The binder covers a patch of NADH-quinone oxidoreductase subunit C, from Bacillaceae, where a helix and neighboring loops present tryptophans and leucines among charged and polar side chains.

The target sequence: MSEHLLNLVKETIQNQHGEEAVEEADMNFEKPFITIWSEHWTHSLAETLRDGDEFRFDFLSCLTGVDYEEHMEVVYNFYSFPHDQYLYLKVKTPRTSPSVISVQPLWKTANWHEREAYDLLGINFSGHPNLKRILLQDEWEGHPLRKDYVTDKKAMGLE

The starting binder, a nanobody: QVQLQESGGGLVQPGGSLRLSCAASGSTSGPDYMGWYRQVPGKERELVATILSTGTTIFADSARGRFTISRGNAKNTVYLQMNNLKPEDTAVYYCWSLRYDDDGEKTWGQGTQVTVSS

Numbering runs sequentially along each chain, without an antibody scheme. All structures and binding effects here come from computation, not measurement. Each trial modifies the best design so far and is compared with it.

What happens to binding with L52Y+L98F? Predicted binding drops sharply. In the starting binder, Leu52 rests on target Leu120, and Leu98 on target Trp112 and Ile134. The variant has no reliable modelled pose. Aromatic rings may be too bulky here, though either substitution could be responsible.

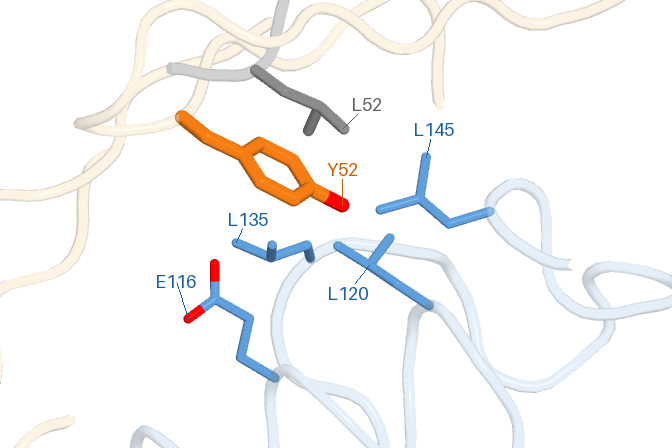
L52Y near target Glu116, Leu120 and Leu135, with the old side chain gray, the new one orange and target residues blue. Dashes in these pictures mark polar contacts in a single prediction; some don't hold up in repeat predictions, and the text doesn't count them.

Does L98Y+D101L gain or lose affinity? It loses predicted affinity and cannot be placed with confidence. Binder Asp101 has no steady contact to give up, so disturbed packing of Leu98 against target Trp112 and Ile134 is a plausible, unproven cause.

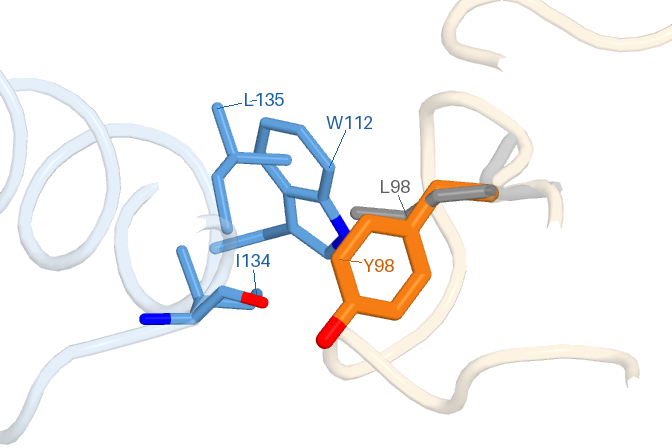
L98Y laid onto the earlier pose, beside target Trp112, Ile134 and Leu135.

Does Y33L+I58L leave the nanobody binding its target better or worse? Worse, in the prediction, with an uncertain pose. Leucine cannot make binder Tyr33's hydrogen bond to target Glu116. Its branching may also fit poorly where binder Ile58 meets target Leu120, Trp140 and Pro144.

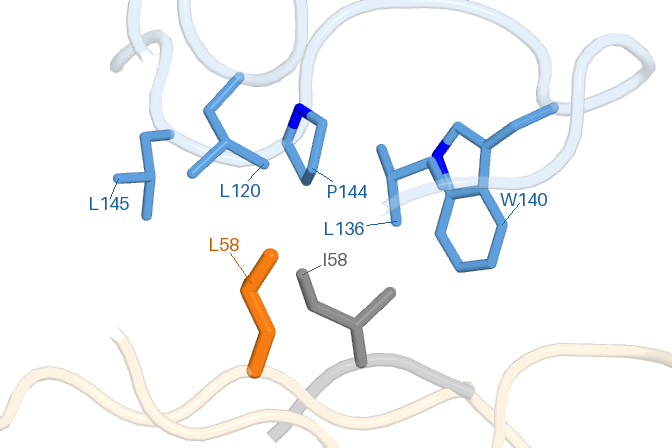
I58L beside target Leu120, Trp140 and Pro144.

How does binding respond to I58E+K106R? Computed binding falls steeply, and no dependable pose emerges. Glutamate brings a charge to binder Ile58's hydrophobic site, which is probably costly. Arginine may also disturb binder Lys106's hydrogen bond to the backbone of target Ile134.

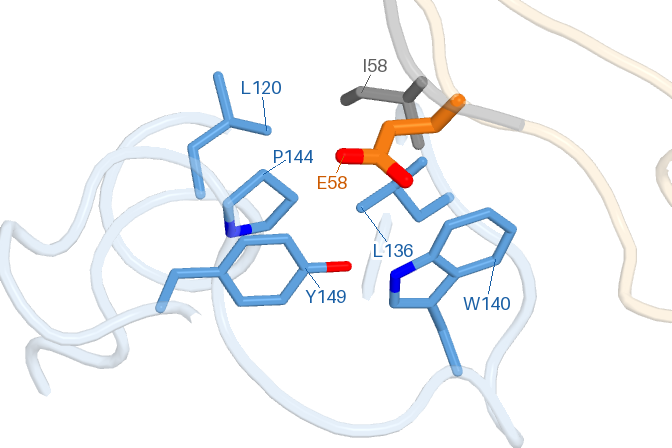
I58E near target Leu120, Trp140 and Pro144.

Is affinity gained or lost with Y33H+D102G? Predicted affinity rises, and both substitutions carry forward. Binder His33 keeps tyrosine's hydrogen bond to target Glu116 and its packing on Glu116 and Leu135, but gives up Trp112. Binder Gly102 now grazes that tryptophan. A smaller polar ring or a more flexible, less acidic loop could explain the gain.

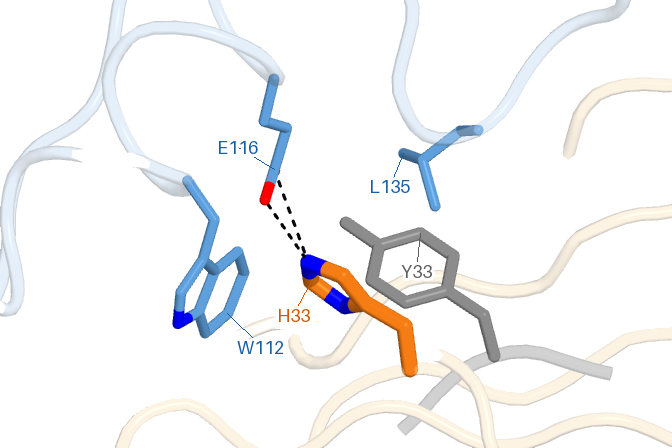
Y33H with target Trp112, Glu116 and Leu135.

Is binding better or worse after R99M+K106I? Far worse, as modelled, with no trustworthy pose. Binder Arg99 only brushes target Trp112, whereas Lys106 bonds to the target's Ile134 backbone and leans on Leu135. Isoleucine's side chain cannot donate that hydrogen bond, making it the likelier culprit.

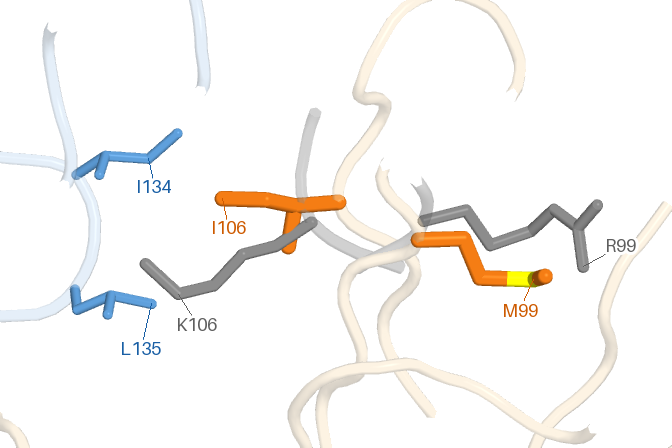
R99M+K106I with target Ile134 and Leu135.

What does H33Y+L98F do to binding? Predicted binding decreases. The restored Tyr33 makes the same contacts as histidine, and binder Phe98 adds target Trp112 to its Ile134 contact. Elsewhere, binder Leu52 gains target Leu145 while binder Ile58 loses target Leu120. These contacts don't clearly explain the decline.

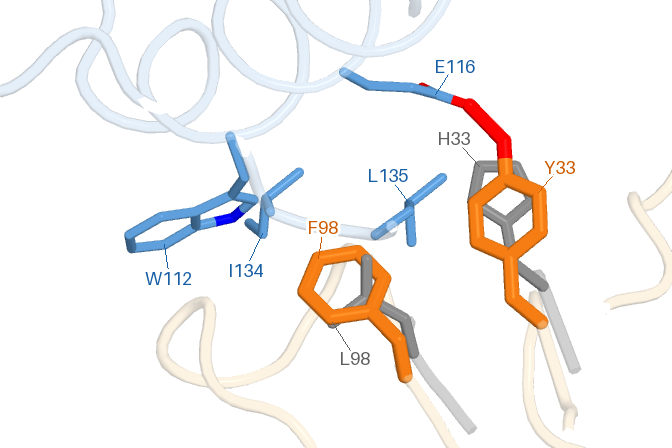
H33Y+L98F with target Trp112, Glu116, Ile134 and Leu135.

Does the L98F+K106D variant gain or lose affinity? It is predicted to lose affinity. Binder Phe98 again reaches target Trp112, and binder Asp103 gains a backbone hydrogen bond with it. But the short, acidic Asp106 loses lysine's hold on target Ile134 and Leu135, and binder His33, Leu47 and Tyr37 lose packing on target Leu135, Leu136 and Gln137, respectively. Those losses may outweigh the gains.

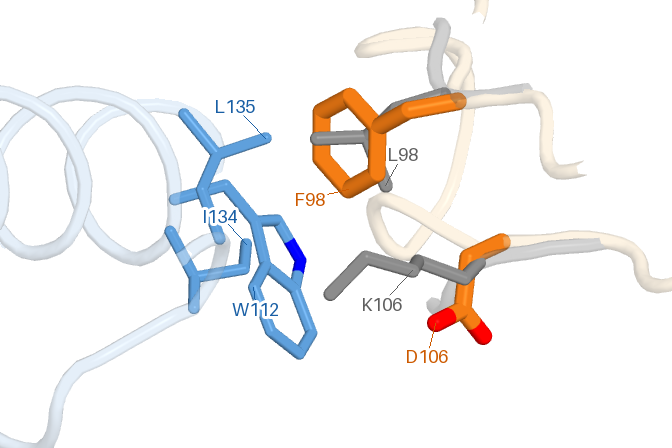
L98F+K106D with target Trp112, Ile134 and Leu135.

Will I58D+R99G bind better or worse? Much worse, by the prediction, and the pose is unresolved. Aspartate probably suits binder Ile58's nonpolar surroundings (target Leu120, Trp140, Pro144 and Leu145) poorly, though glycine could also loosen the binder's CDR3 loop.

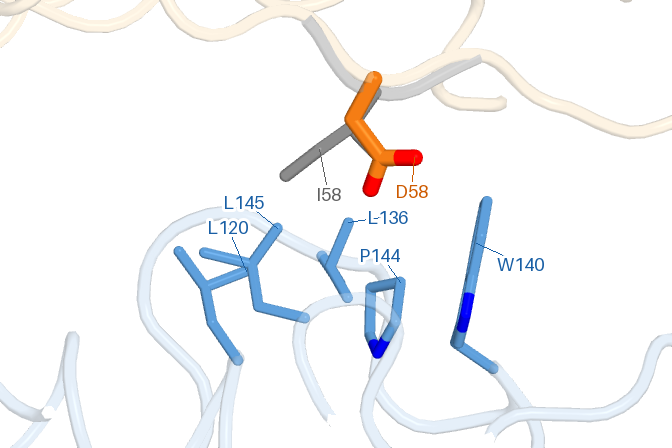
I58D laid onto the earlier pose, near target Leu120, Trp140 and Pro144.

What happens when S29F+Y100M goes in? Computed binding increases, making this the best design so far. Binder Met100 retains tyrosine's contacts with target Trp112 and His113 and adds Glu116, perhaps because a flexible chain follows the helix more closely. Binder Arg45 and Leu47 gain contacts with target Gln137, and binder Gly102 forms a backbone hydrogen bond to target Trp112, although Ile58 slips off target Leu120. Binder position 29 makes no steady contact before or after, but an indirect contribution remains possible.

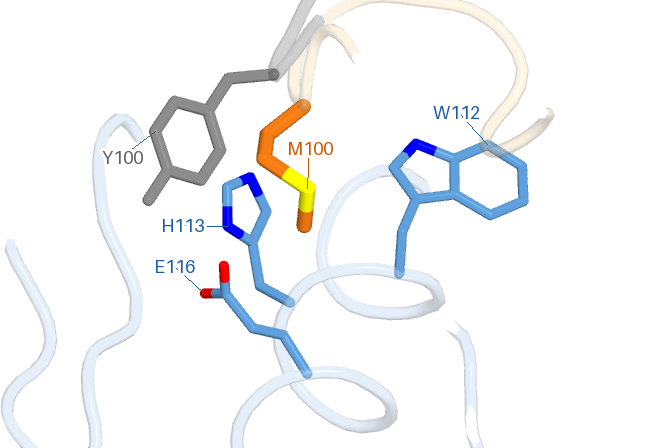
Y100M against target Trp112, His113 and Glu116.

Would L52E+G104Q gain or lose affinity? It loses a great deal of predicted affinity and yields no convincing pose. Glutamate puts a charge where binder Leu52 meets target Leu120, a likely mismatch. Replacing binder Gly104, which skims target Trp112 and Ile134, may also matter.

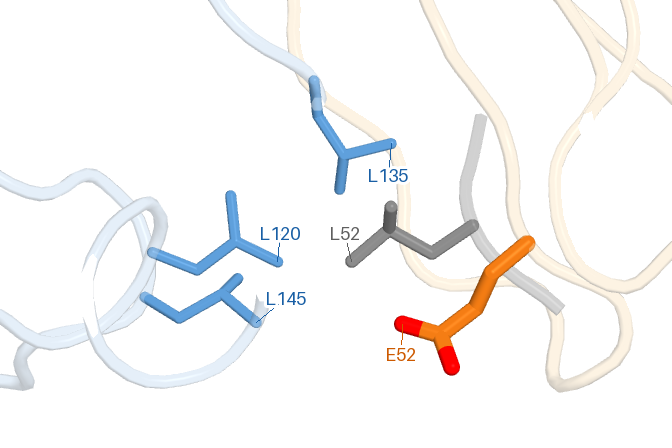
L52E near target Leu120, Leu135 and Leu145.

With F59W+K106F, does the nanobody hold its target better or worse? Far worse, as computed. Binder position 59 still only grazes target Trp140. Binder Phe106 lies against target Ile134 and Leu135 but cannot supply lysine's hydrogen bonds to their backbones, which may be the main cost. Binder Leu47 also loses target Leu136, and Gly102 its bond to target Trp112.

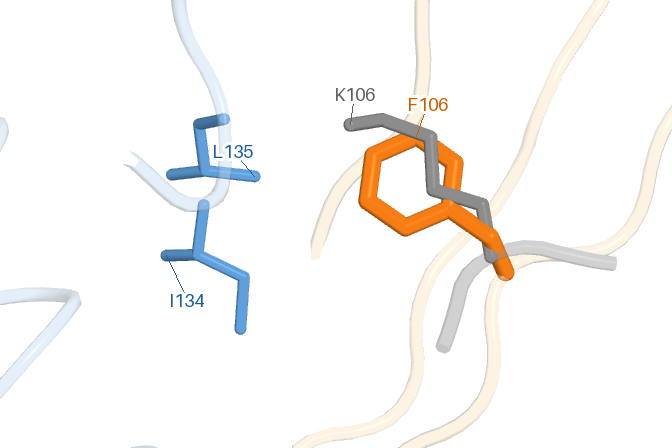
K106F beside target Ile134 and Leu135.

How does binding change with L52Y+I58R? Predicted binding decreases greatly, and the nanobody adopts a different pose. Binder Tyr52 now hydrogen bonds to target Glu39 and touches Pro94, while binder Arg58 forms a salt bridge with that glutamate and rests on target Trp37. The move suggests that these larger, more polar side chains fit the original site poorly.

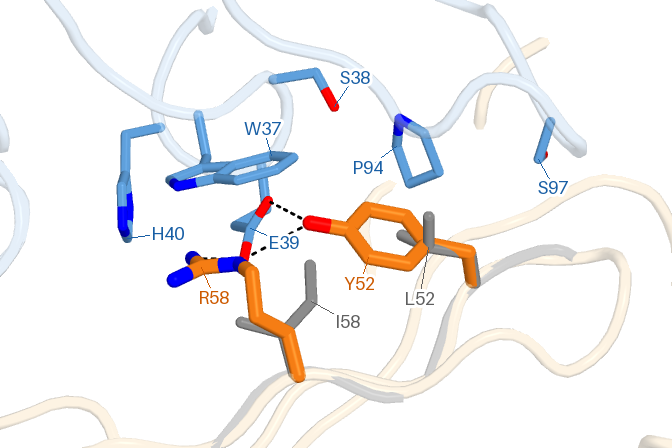
L52Y+I58R near target Trp37, Glu39 and Pro94, with the old binder laid onto the new pose.

Does affinity rise or fall with L52M+I58W? Modelled affinity falls a long way, leaving no reliable pose. Both substitutions are hydrophobic, so greasiness alone seems insufficient. Tryptophan may be too large where binder Ile58 meets target Trp140 and Pro144.

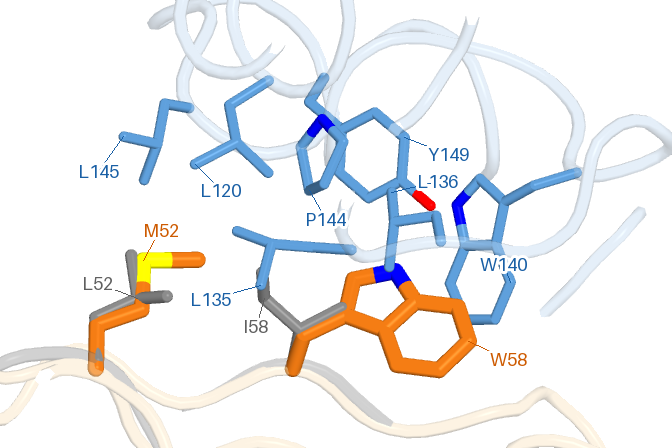
L52M+I58W laid onto the earlier pose, near target Leu120, Trp140 and Pro144.

Is F59Y+G104I better or worse at binding? Better, in the prediction, and both substitutions are kept. Binder Tyr59 only brushes target Trp140, as Ile104 does target Trp112. However, binder Glu105 now packs against target Trp112 and forms a salt bridge with target Arg115, while binder Gly102 loses its backbone bond. The benefit may come indirectly, through a shift in CDR3.

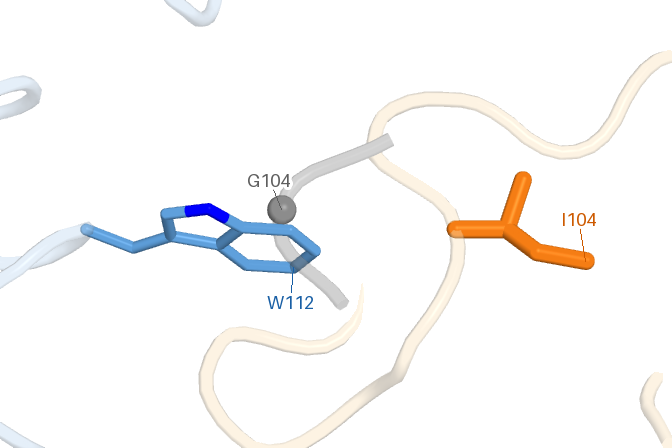
G104I near target Trp112, with the old binder laid onto the new pose.

What becomes of binding with T28I+R99W? Predicted binding stays about the same, and the pair is not kept. Before and after, binder position 28 has no steady contact and position 99 just skims target Trp112, so the interface probably changes little.

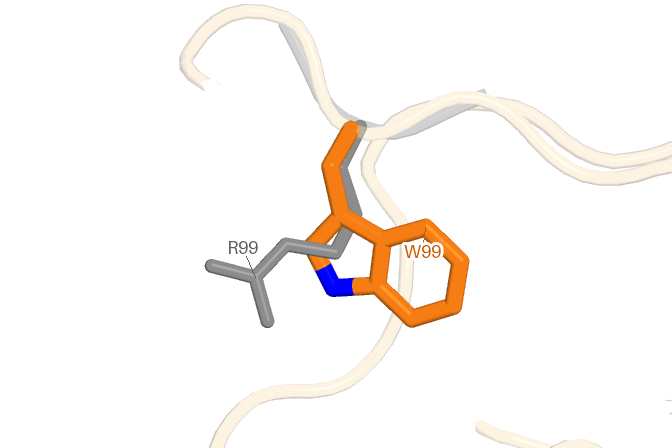
R99W, with no target residue close enough to draw.

The best design overall carries S29F+Y33H+F59Y+Y100M+D102G+G104I. It is predicted to bind far better than the start, with a confidently modelled interface.

Its sequence: QVQLQESGGGLVQPGGSLRLSCAASGSTFGPDHMGWYRQVPGKERELVATILSTGTTIYADSARGRFTISRGNAKNTVYLQMNNLKPEDTAVYYCWSLRMDGDIEKTWGQGTQVTVSS

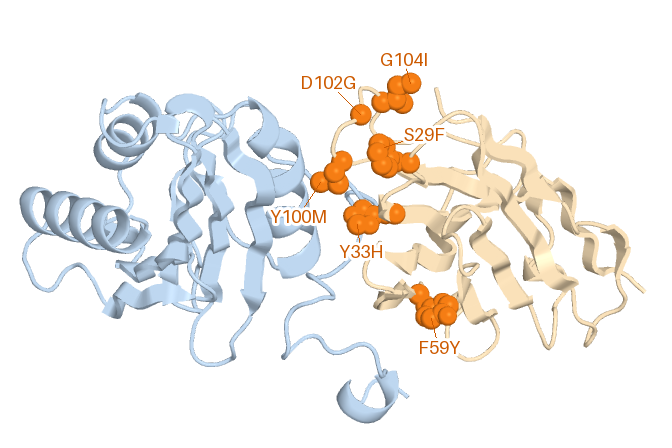
The final complex, with the target pale blue, the binder pale orange and the substituted side chains as orange spheres.

So what does this target want? Since the substitutions come in pairs, individual preferences are inferences. Along the target's Ile134 to Gln137 stretch, the predictions favor hydrogen bonds flanked by nonpolar packing: binder Lys106 donates to the backbone, binder Arg45 and Leu47 engage target Gln137 through backbone hydrogen bonds, and binder Tyr37, Leu47, Trp96 and Leu98 pack alongside. Against target Trp140 and Pro144, they favor the binder's branched, hydrophobic Ile58.

On the target helix, the predictions favor a hydrogen-bonding ring such as binder His33 facing Glu116, a flexible nonpolar chain such as binder Met100 over Trp112 and His113, and an acid, binder Glu105, near Arg115. Binder Asp61 adds a salt bridge to target Lys153. The predictions disfavor charge or extra bulk at binder positions 52 and 58, aromatic rings at 98, and every tested replacement of Lys106.